Student: The target is an SMI1/KNR4 family protein from Lachnospiraceae: MIDELVLRYLSLSDKLRNGYKNSLGIASHTWNETLSRIIPVVPEAFRAIYGKIAGTYRNIGNQKYMDFVPGYRLIHIEELENEYHTLLHMLVLDDISEAEIRAIMPLLADGSSCYICYVETKNNEEAIFHYSPHEGLQMMHTSIELFFKTIIAFYQKGVFYLDQDGFLDYDFEQEGLIGAEYNPGIDYWTE

The starting binder is a nanobody: QVQLQESGGGLVQAGGSLRLSCAASGSIFSNTDMGWYRQAPGKLRELVAAIYPPGSTFYADSVKGRFTISRDNAKNTVYLQMNSLKAEDTAVYYCNAIDPVLTLLSAYWGQGTQVTVSS

Predicted structure:
Amino acid sequence: MIDELVLRYLSLSDKLRNGYKNSLGIASHTWNETLSRIIPVVPEAFRAIYGKIAGTYRNIGNQKYMDFVPGYRLIHIEELENEYHTLLHMLVLDDISEAEIRAIMPLLADGSSCYICYVETKNNEEAIFHYSPHEGLQMMHTSIELFFKTIIAFYQKGVFYLDQDGFLDYDFEQEGLIGAEYNPGIDYWTE
Amino acid sequence: QVQLQESGGGLVQAGGSLRLSCAASGSIFSNTDMGWYRQAPGKLRELVAAIYPPGSTFYADSVKGRFTISRDNAKNTVYLQMNSLKAEDTAVYYCNAIDPVLTLLSAYWGQGTQVTVSS
């Protein structure tokens, strides 16, 4: 199920940016060992992603391949452990009152201190949250499946597009409308 | 239970140096994330520097090039070398430890040590 969505994302994103799928690399030989050092039971979402691709280095040479979605790269598996520790130190200053979190893992990172995170609650429910130092954690999706369906829709409907210089960009108004359609009742999409 | 004890604070003239130490007691040091935070009067506590296993570091932009974090696992101690001190560095400095295997609520704080930089 998640595997098909990952493959669909890779096809659509590569069609928009020729060579982007190749820029994500292939699964690292040690991806499972790396993830197991952070979280003992590797989530199916991370297996479905890092079992296929490696991600994007913070200092990728061709900046046109930076963004998995506008503003956010998929964290390269070799950087994931360091980004996890950075996130923990940022979270220690925040009041995490949203849900009782059992585990939190960064999945996407911007060029600064913001993350899109995979969360597991103590009730064994998954969710996708946005983290920023100023706002803390805000729910974006109630599952990794909805995360992928939402961003696939953004690629399919032209919400994500290339600017005149070939960088990934997006239609802010359409992102909000379509995001809210795919994620009803989630305040992130309605501002 | 982990206890953290900071030392090395004091009064120093601008341009001077201090070395802060944080000694950890208890059993969790070798896989622990360690950090230095500071809080100036009337300001929020902020992250200054952190060190993660196996030795990766983070520095706030305001201290990059001037401060160096390090750890000595044999002594269960983390250090903050502060060079080229400025009046803006005046604050109470806190040591923090996070056990990355446990929940985020397992963060441990020291009592703090005062650093005062005079002009």

Where do they meet?

Tutor: Mainly along a target helix running from about Glu81 to Leu93. Its His85 and His89 lie against binder Asp33 in CDR1 and Tyr52 in CDR2. Its nonpolar Leu88, Leu91, Val92 and Leu93 meet CDR3 and the framework. Numbering is sequential along each chain, with no antibody scheme. All structures and binding effects here are computed, and confirming them would take experiments.

Student: Call the best design so far the template. How does the first trial, D33N, change affinity?

Tutor: It probably lowers it. Binder Asp33 hydrogen-bonds to target His85 and rests against both histidines, whereas the Asn variant has no reliable bound arrangement. The two side chains are similar in size, which suggests that the carboxylate's charge or its ability to accept hydrogen bonds matters.

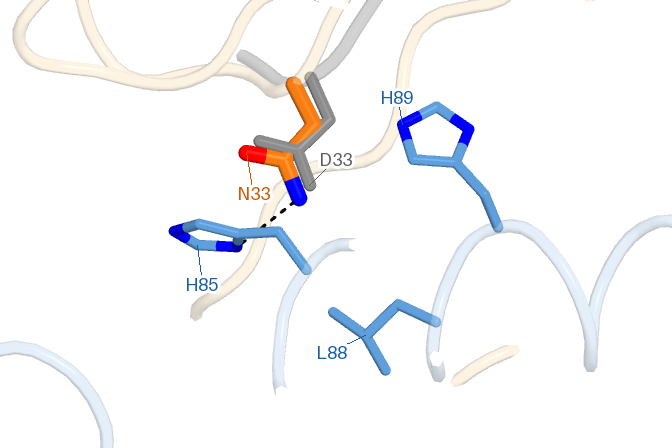
D33N beside target His85, Leu88 and His89, with the old side chain gray, the new one orange and target residues blue. Dashes in these pictures mark polar contacts in a single prediction; the text goes by what most predictions agree on, which may be fewer bonds.

Student: How does A50P/Y52K compare with the template?

Tutor: It is predicted to fall short. Binder Ala50 touches target His89, while Tyr52 lies against both histidines and hydrogen-bonds to target Thr86. The variant cannot be placed with confidence. Proline may distort the strand, and lysine may suit the histidines poorly, but their effects cannot be separated.

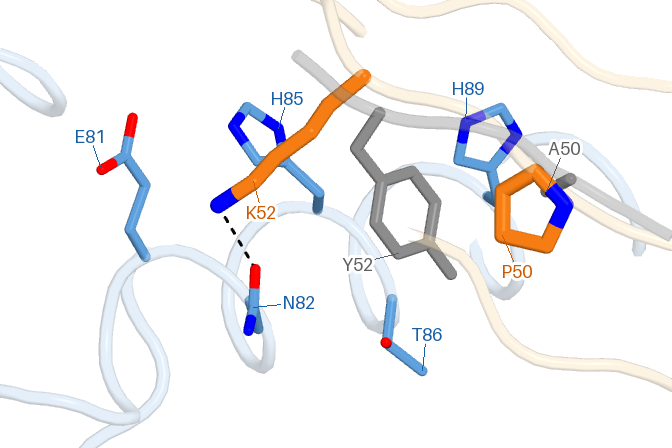
A50P/Y52K near target Asn82, His85, Thr86 and His89.

Student: If G35Y were the only difference, would binding stay the same?

Tutor: No, it is expected to decrease. Binder Gly35 just grazes target His89, and with tyrosine the binding geometry becomes uncertain. There may be no room for a ring where glycine has no side chain.

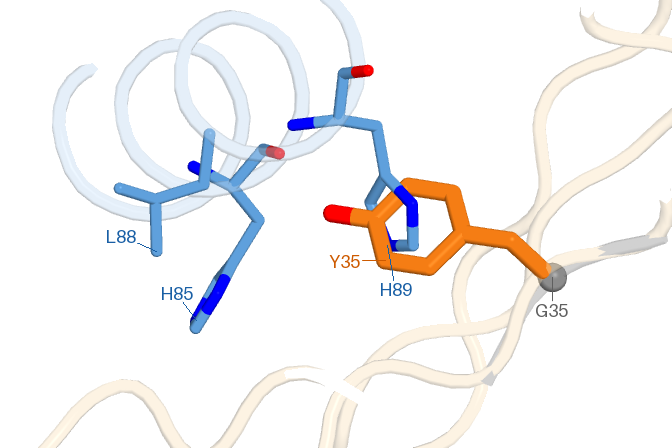
G35Y laid onto the earlier design's pose, with target His85, Leu88 and His89.

Student: What does P100V/T103G do to affinity?

Tutor: Probably little, so neither mutation is kept. Binder Pro100 touches target His85 and makes a backbone hydrogen bond to Tyr84. Valine leans on target Leu88 instead, perhaps an even trade. Binder position 103 has no lasting contact either way.

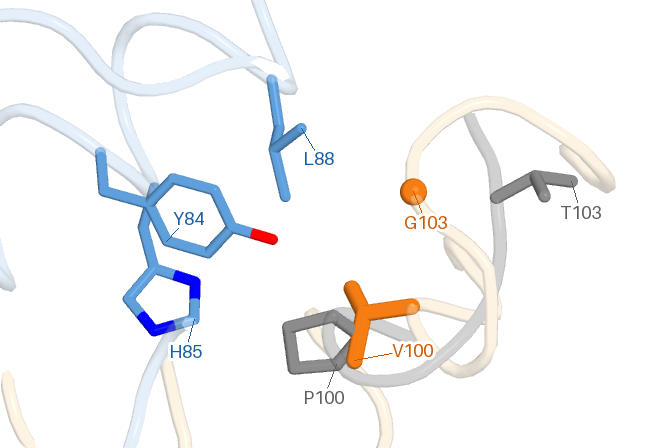
P100V/T103G with target Tyr84, His85 and Leu88.

Student: I would like to know how A50V/L104E compares with the template.

Tutor: Their predicted affinities match closely, and the template stays. Binder Val50 keeps alanine's contact with target His89. Binder Leu104 lies against target Leu88, Leu91 and Ile104, whereas glutamate forms a salt bridge with target Lys122. Elsewhere, binder Tyr52 trades target Thr86 and His89 for Glu81, binder Ile98 loses Leu88, and binder Leu105 gains Leu91. The gains and losses may cancel.

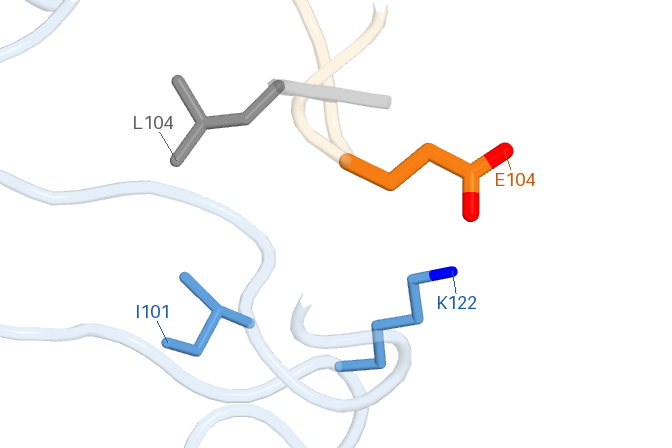
L104E with target Ile101 and Lys122, the old binder laid onto the new pose.

Student: Would binding remain the same with D33R alone?

Tutor: No, it would likely weaken. No dependable complex emerges once arginine replaces the aspartate bonded to target His85. A long, positive side chain seems a poor substitute for a short acid beside the histidines.

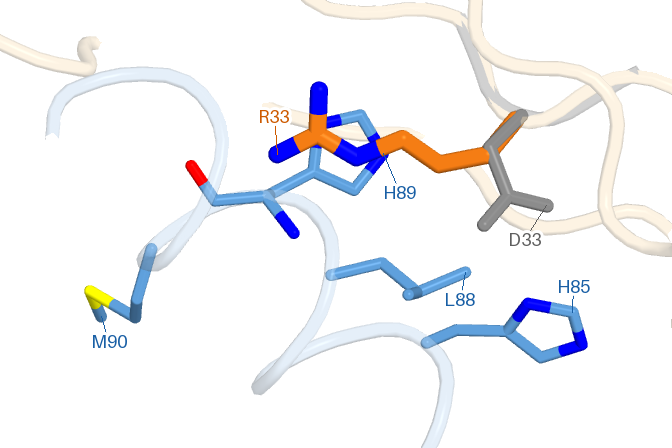
D33R laid onto the earlier design's pose, with target His85, Leu88, His89 and Met90.

Student: How does I28D/F58Y change affinity?

Tutor: It probably raises it, and this becomes the template. Binder Phe58 rests on target Met90, while tyrosine rests on Thr86, a polar neighbor that may suit its hydroxyl. Binder position 28 makes no steady contact before or after, and binder Ile98 loses target Leu88. Although Tyr58 is the one at the interface, this trial cannot assign the credit.

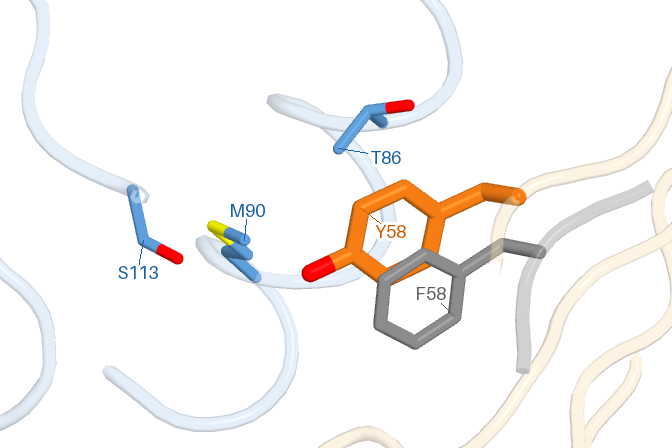
F58Y with target Thr86, Met90 and Ser113.

Student: How does D33P/S56A measure up to that template?

Tutor: It falls far short in the prediction. Binder Asp33 and Ser56 hydrogen-bond to target His85 and Asn82, respectively. Neither new side chain can do so, and the variant has no convincing placement. Proline might also bend CDR1, though the blame cannot be divided.

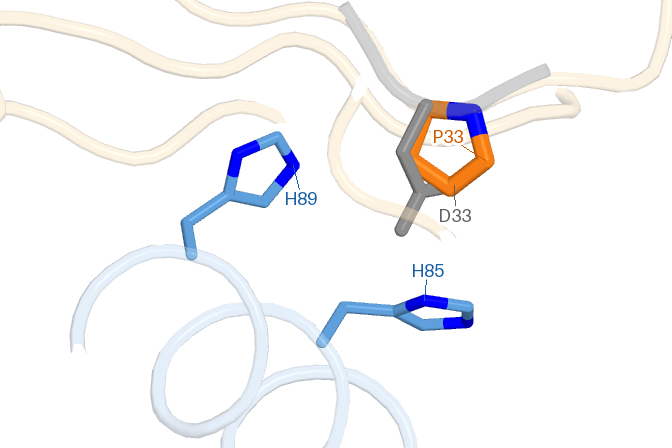
D33P laid onto the earlier design's pose, with target His85 and His89.

Student: If Y52F were the only change, would binding stay the same?

Tutor: Yes, it is predicted to stay about level, so the template keeps tyrosine. Phenylalanine gives up the hydrogen bonds to target Thr86 and its backbone but still lies against His85 and His89. The ring appears to matter more than the hydroxyl.

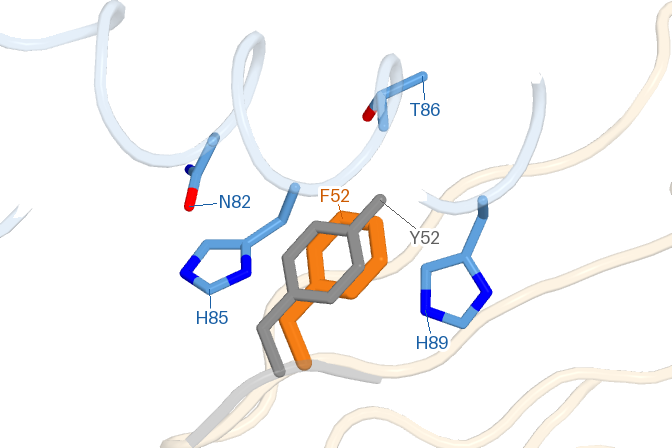
Y52F with target Asn82, His85, Thr86 and His89.

Student: What does Y52F/L104I do to affinity?

Tutor: It probably leaves it unchanged, and the pair is set aside. Phe52 again keeps the histidines and loses the Thr86 bonds. Binder Leu104 touches target Leu88 and Ile96 in this template; isoleucine, similarly nonpolar, keeps both and adds Leu91 without evident benefit.

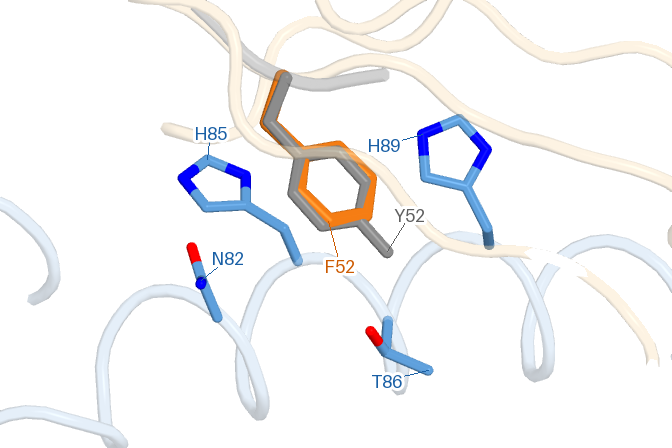
Y52F in the double mutant, with target Asn82, His85, Thr86 and His89.

Student: How does Y52Q compare with the template?

Tutor: Its computed binding is far weaker. Glutamine can form hydrogen bonds, but it lacks the ring that covers target His85 and His89, and the variant finds no trustworthy fit. This supports a need for a flat aromatic surface here.

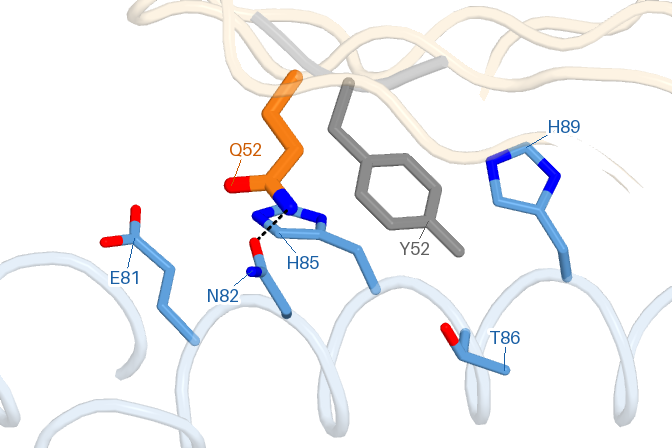
Y52Q near target Asn82, His85, Thr86 and His89.

Student: Would P54N alone leave binding as it is?

Tutor: No, a large increase is predicted, and it joins the template. Binder Pro54 has no stable contact, whereas asparagine hydrogen-bonds to target Asn82. Binder Asp33 also gains a hydrogen bond to target His89. Amides can both donate and accept hydrogen bonds, so the asparagines pair well, and removing proline may also help the loop settle.

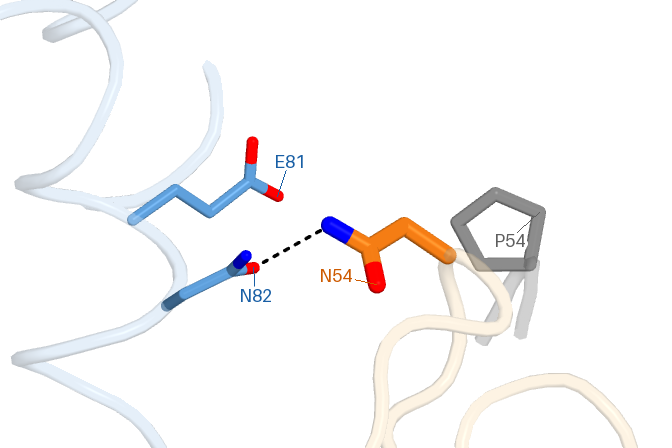
P54N with target Glu81 and Asn82.

Student: How does Y52F change affinity on this template?

Tutor: It probably raises it, and it is carried forward. Either ring touches target Asn82, His85, Thr86 and His89, and phenylalanine loses the Thr86 hydrogen bonds, so the contacts do not explain the gain. The same mutation is neutral beside binder Pro54, suggesting that its value depends on the surrounding loop.

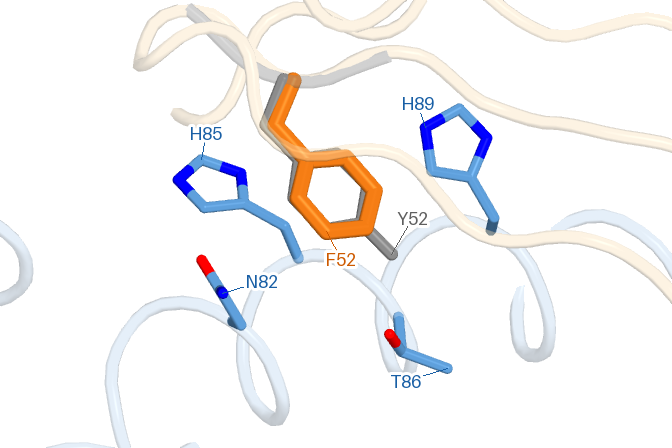
Y52F among target Asn82, His85, Thr86 and His89.

Student: Where does D33N/T103A stand against the template?

Tutor: Far below it in predicted affinity. Binder Asn33 still hydrogen-bonds to both target histidines and adds a bond to the His85 backbone, while binder position 103 remains without steady contact. However, binder Tyr37 loses target Val92, and Phe52 loses His89. Since D33N alone also fares worse, the missing charge is a plausible cause, though T103A may contribute.

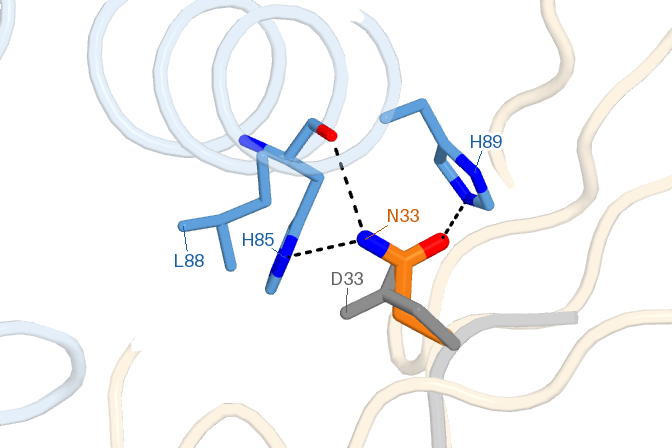
D33N with target His85, Leu88 and His89.

Student: If S56G/P100V were the only difference, would binding hold steady?

Tutor: No, it is expected to increase, and both mutations enter the template. Binder Ser56 hydrogen-bonds to target Asn82, which glycine only brushes. Binder Pro100 lightly touches target Tyr84, His85 and Leu88, and valine skims just Tyr84 and Leu88. These contacts do not account for the improvement. Both mutations allow more backbone freedom, which might help, but neither is tested alone.

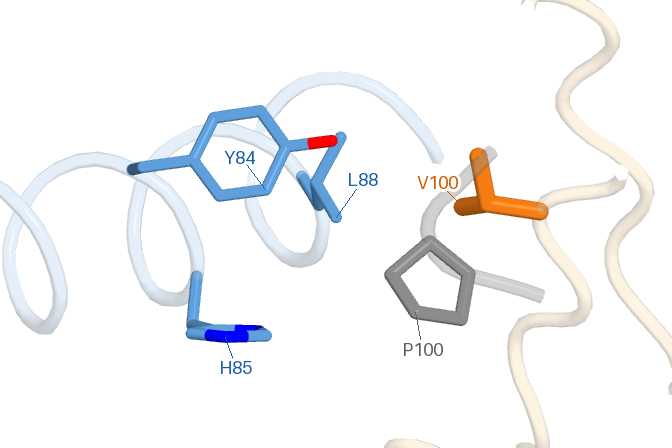
P100V with target Tyr84, His85 and Leu88.

Student: How does T32N/T103L affect affinity?

Tutor: Probably very little, so the template stands. Binder position 32 has no persistent contact in either form. Binder Thr103 grazes target Arg102 and Ala103, while the larger leucine settles against target Ile101 and Arg102. Extra contact at this edge seems to add little.

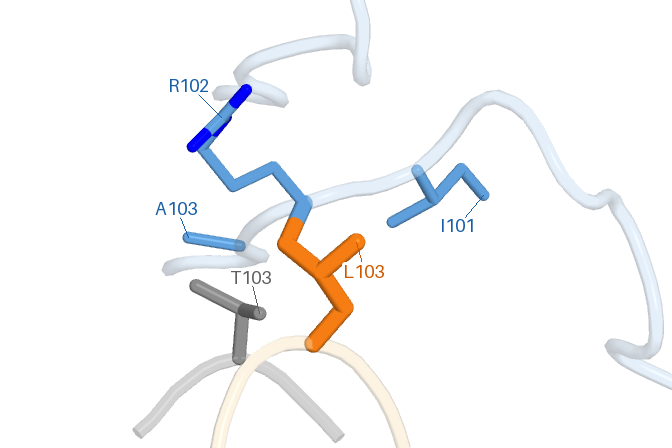
T103L with target Ile101, Arg102 and Ala103.

Student: How does L105I compare with the template?

Tutor: Modelled binding matches closely, and the mutation is not kept. Binder Leu105 brushes target Leu88, Leu91 and Ile96, while isoleucine sits more firmly on Leu88. Either nonpolar shape appears acceptable.

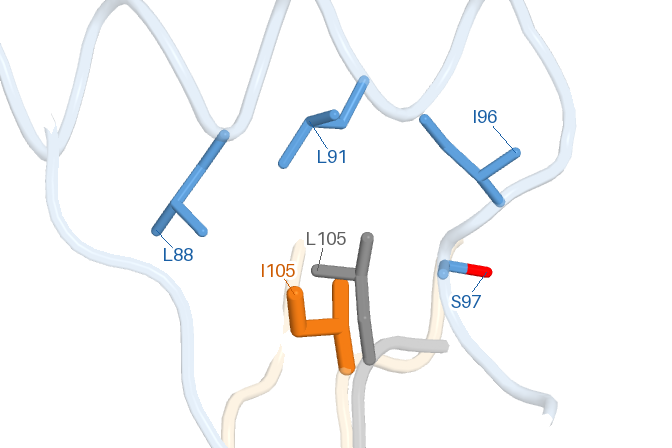
L105I with target Leu88, Leu91, Ile96 and Ser97.

Student: Which design is best overall?

Tutor: The one carrying I28D/Y52F/P54N/S56G/F58Y/P100V, which is predicted to bind far better than the start, with a confidently modelled interface: QVQLQESGGGLVQAGGSLRLSCAASGSDFSNTDMGWYRQAPGKLRELVAAIFPNGGTYYADSVKGRFTISRDNAKNTVYLQMNSLKAEDTAVYYCNAIDVVLTLLSAYWGQGTQVTVSS

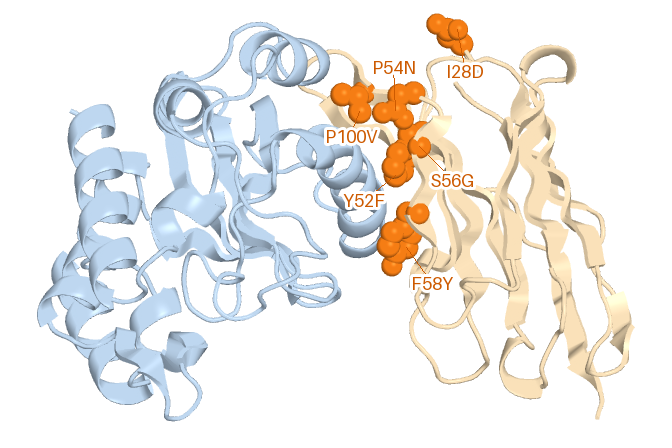
The final complex, with the target pale blue, the binder pale orange and side chains that differ from the start as orange spheres.

Student: What does this target want from a binder?

Tutor: The predictions favor enclosing target His85 and His89 with a short acid at binder position 33 and an aromatic ring at 52, preferably phenylalanine once Asn54 is present. Binder Tyr37 adds hydrogen bonds to His89, and the amide of Asn54 pairs with target Asn82. Binder Tyr58 covers target Thr86 and Met90. On the helix's nonpolar stretch, binder Ile98, Ala107 and Trp109 gather around target Val92, while binder Tyr37 and Arg45 meet Leu93, although no trial varies those residues.

The predictions argue against replacing binder Asp33, even with asparagine, losing the ring at 52, or putting a bulky side chain at 35. Proline at 33 or 50 is suspect, but appears only in paired mutations. Binder positions 103 to 105 mostly tolerate change, and extra contacts there bring no clear predicted gain.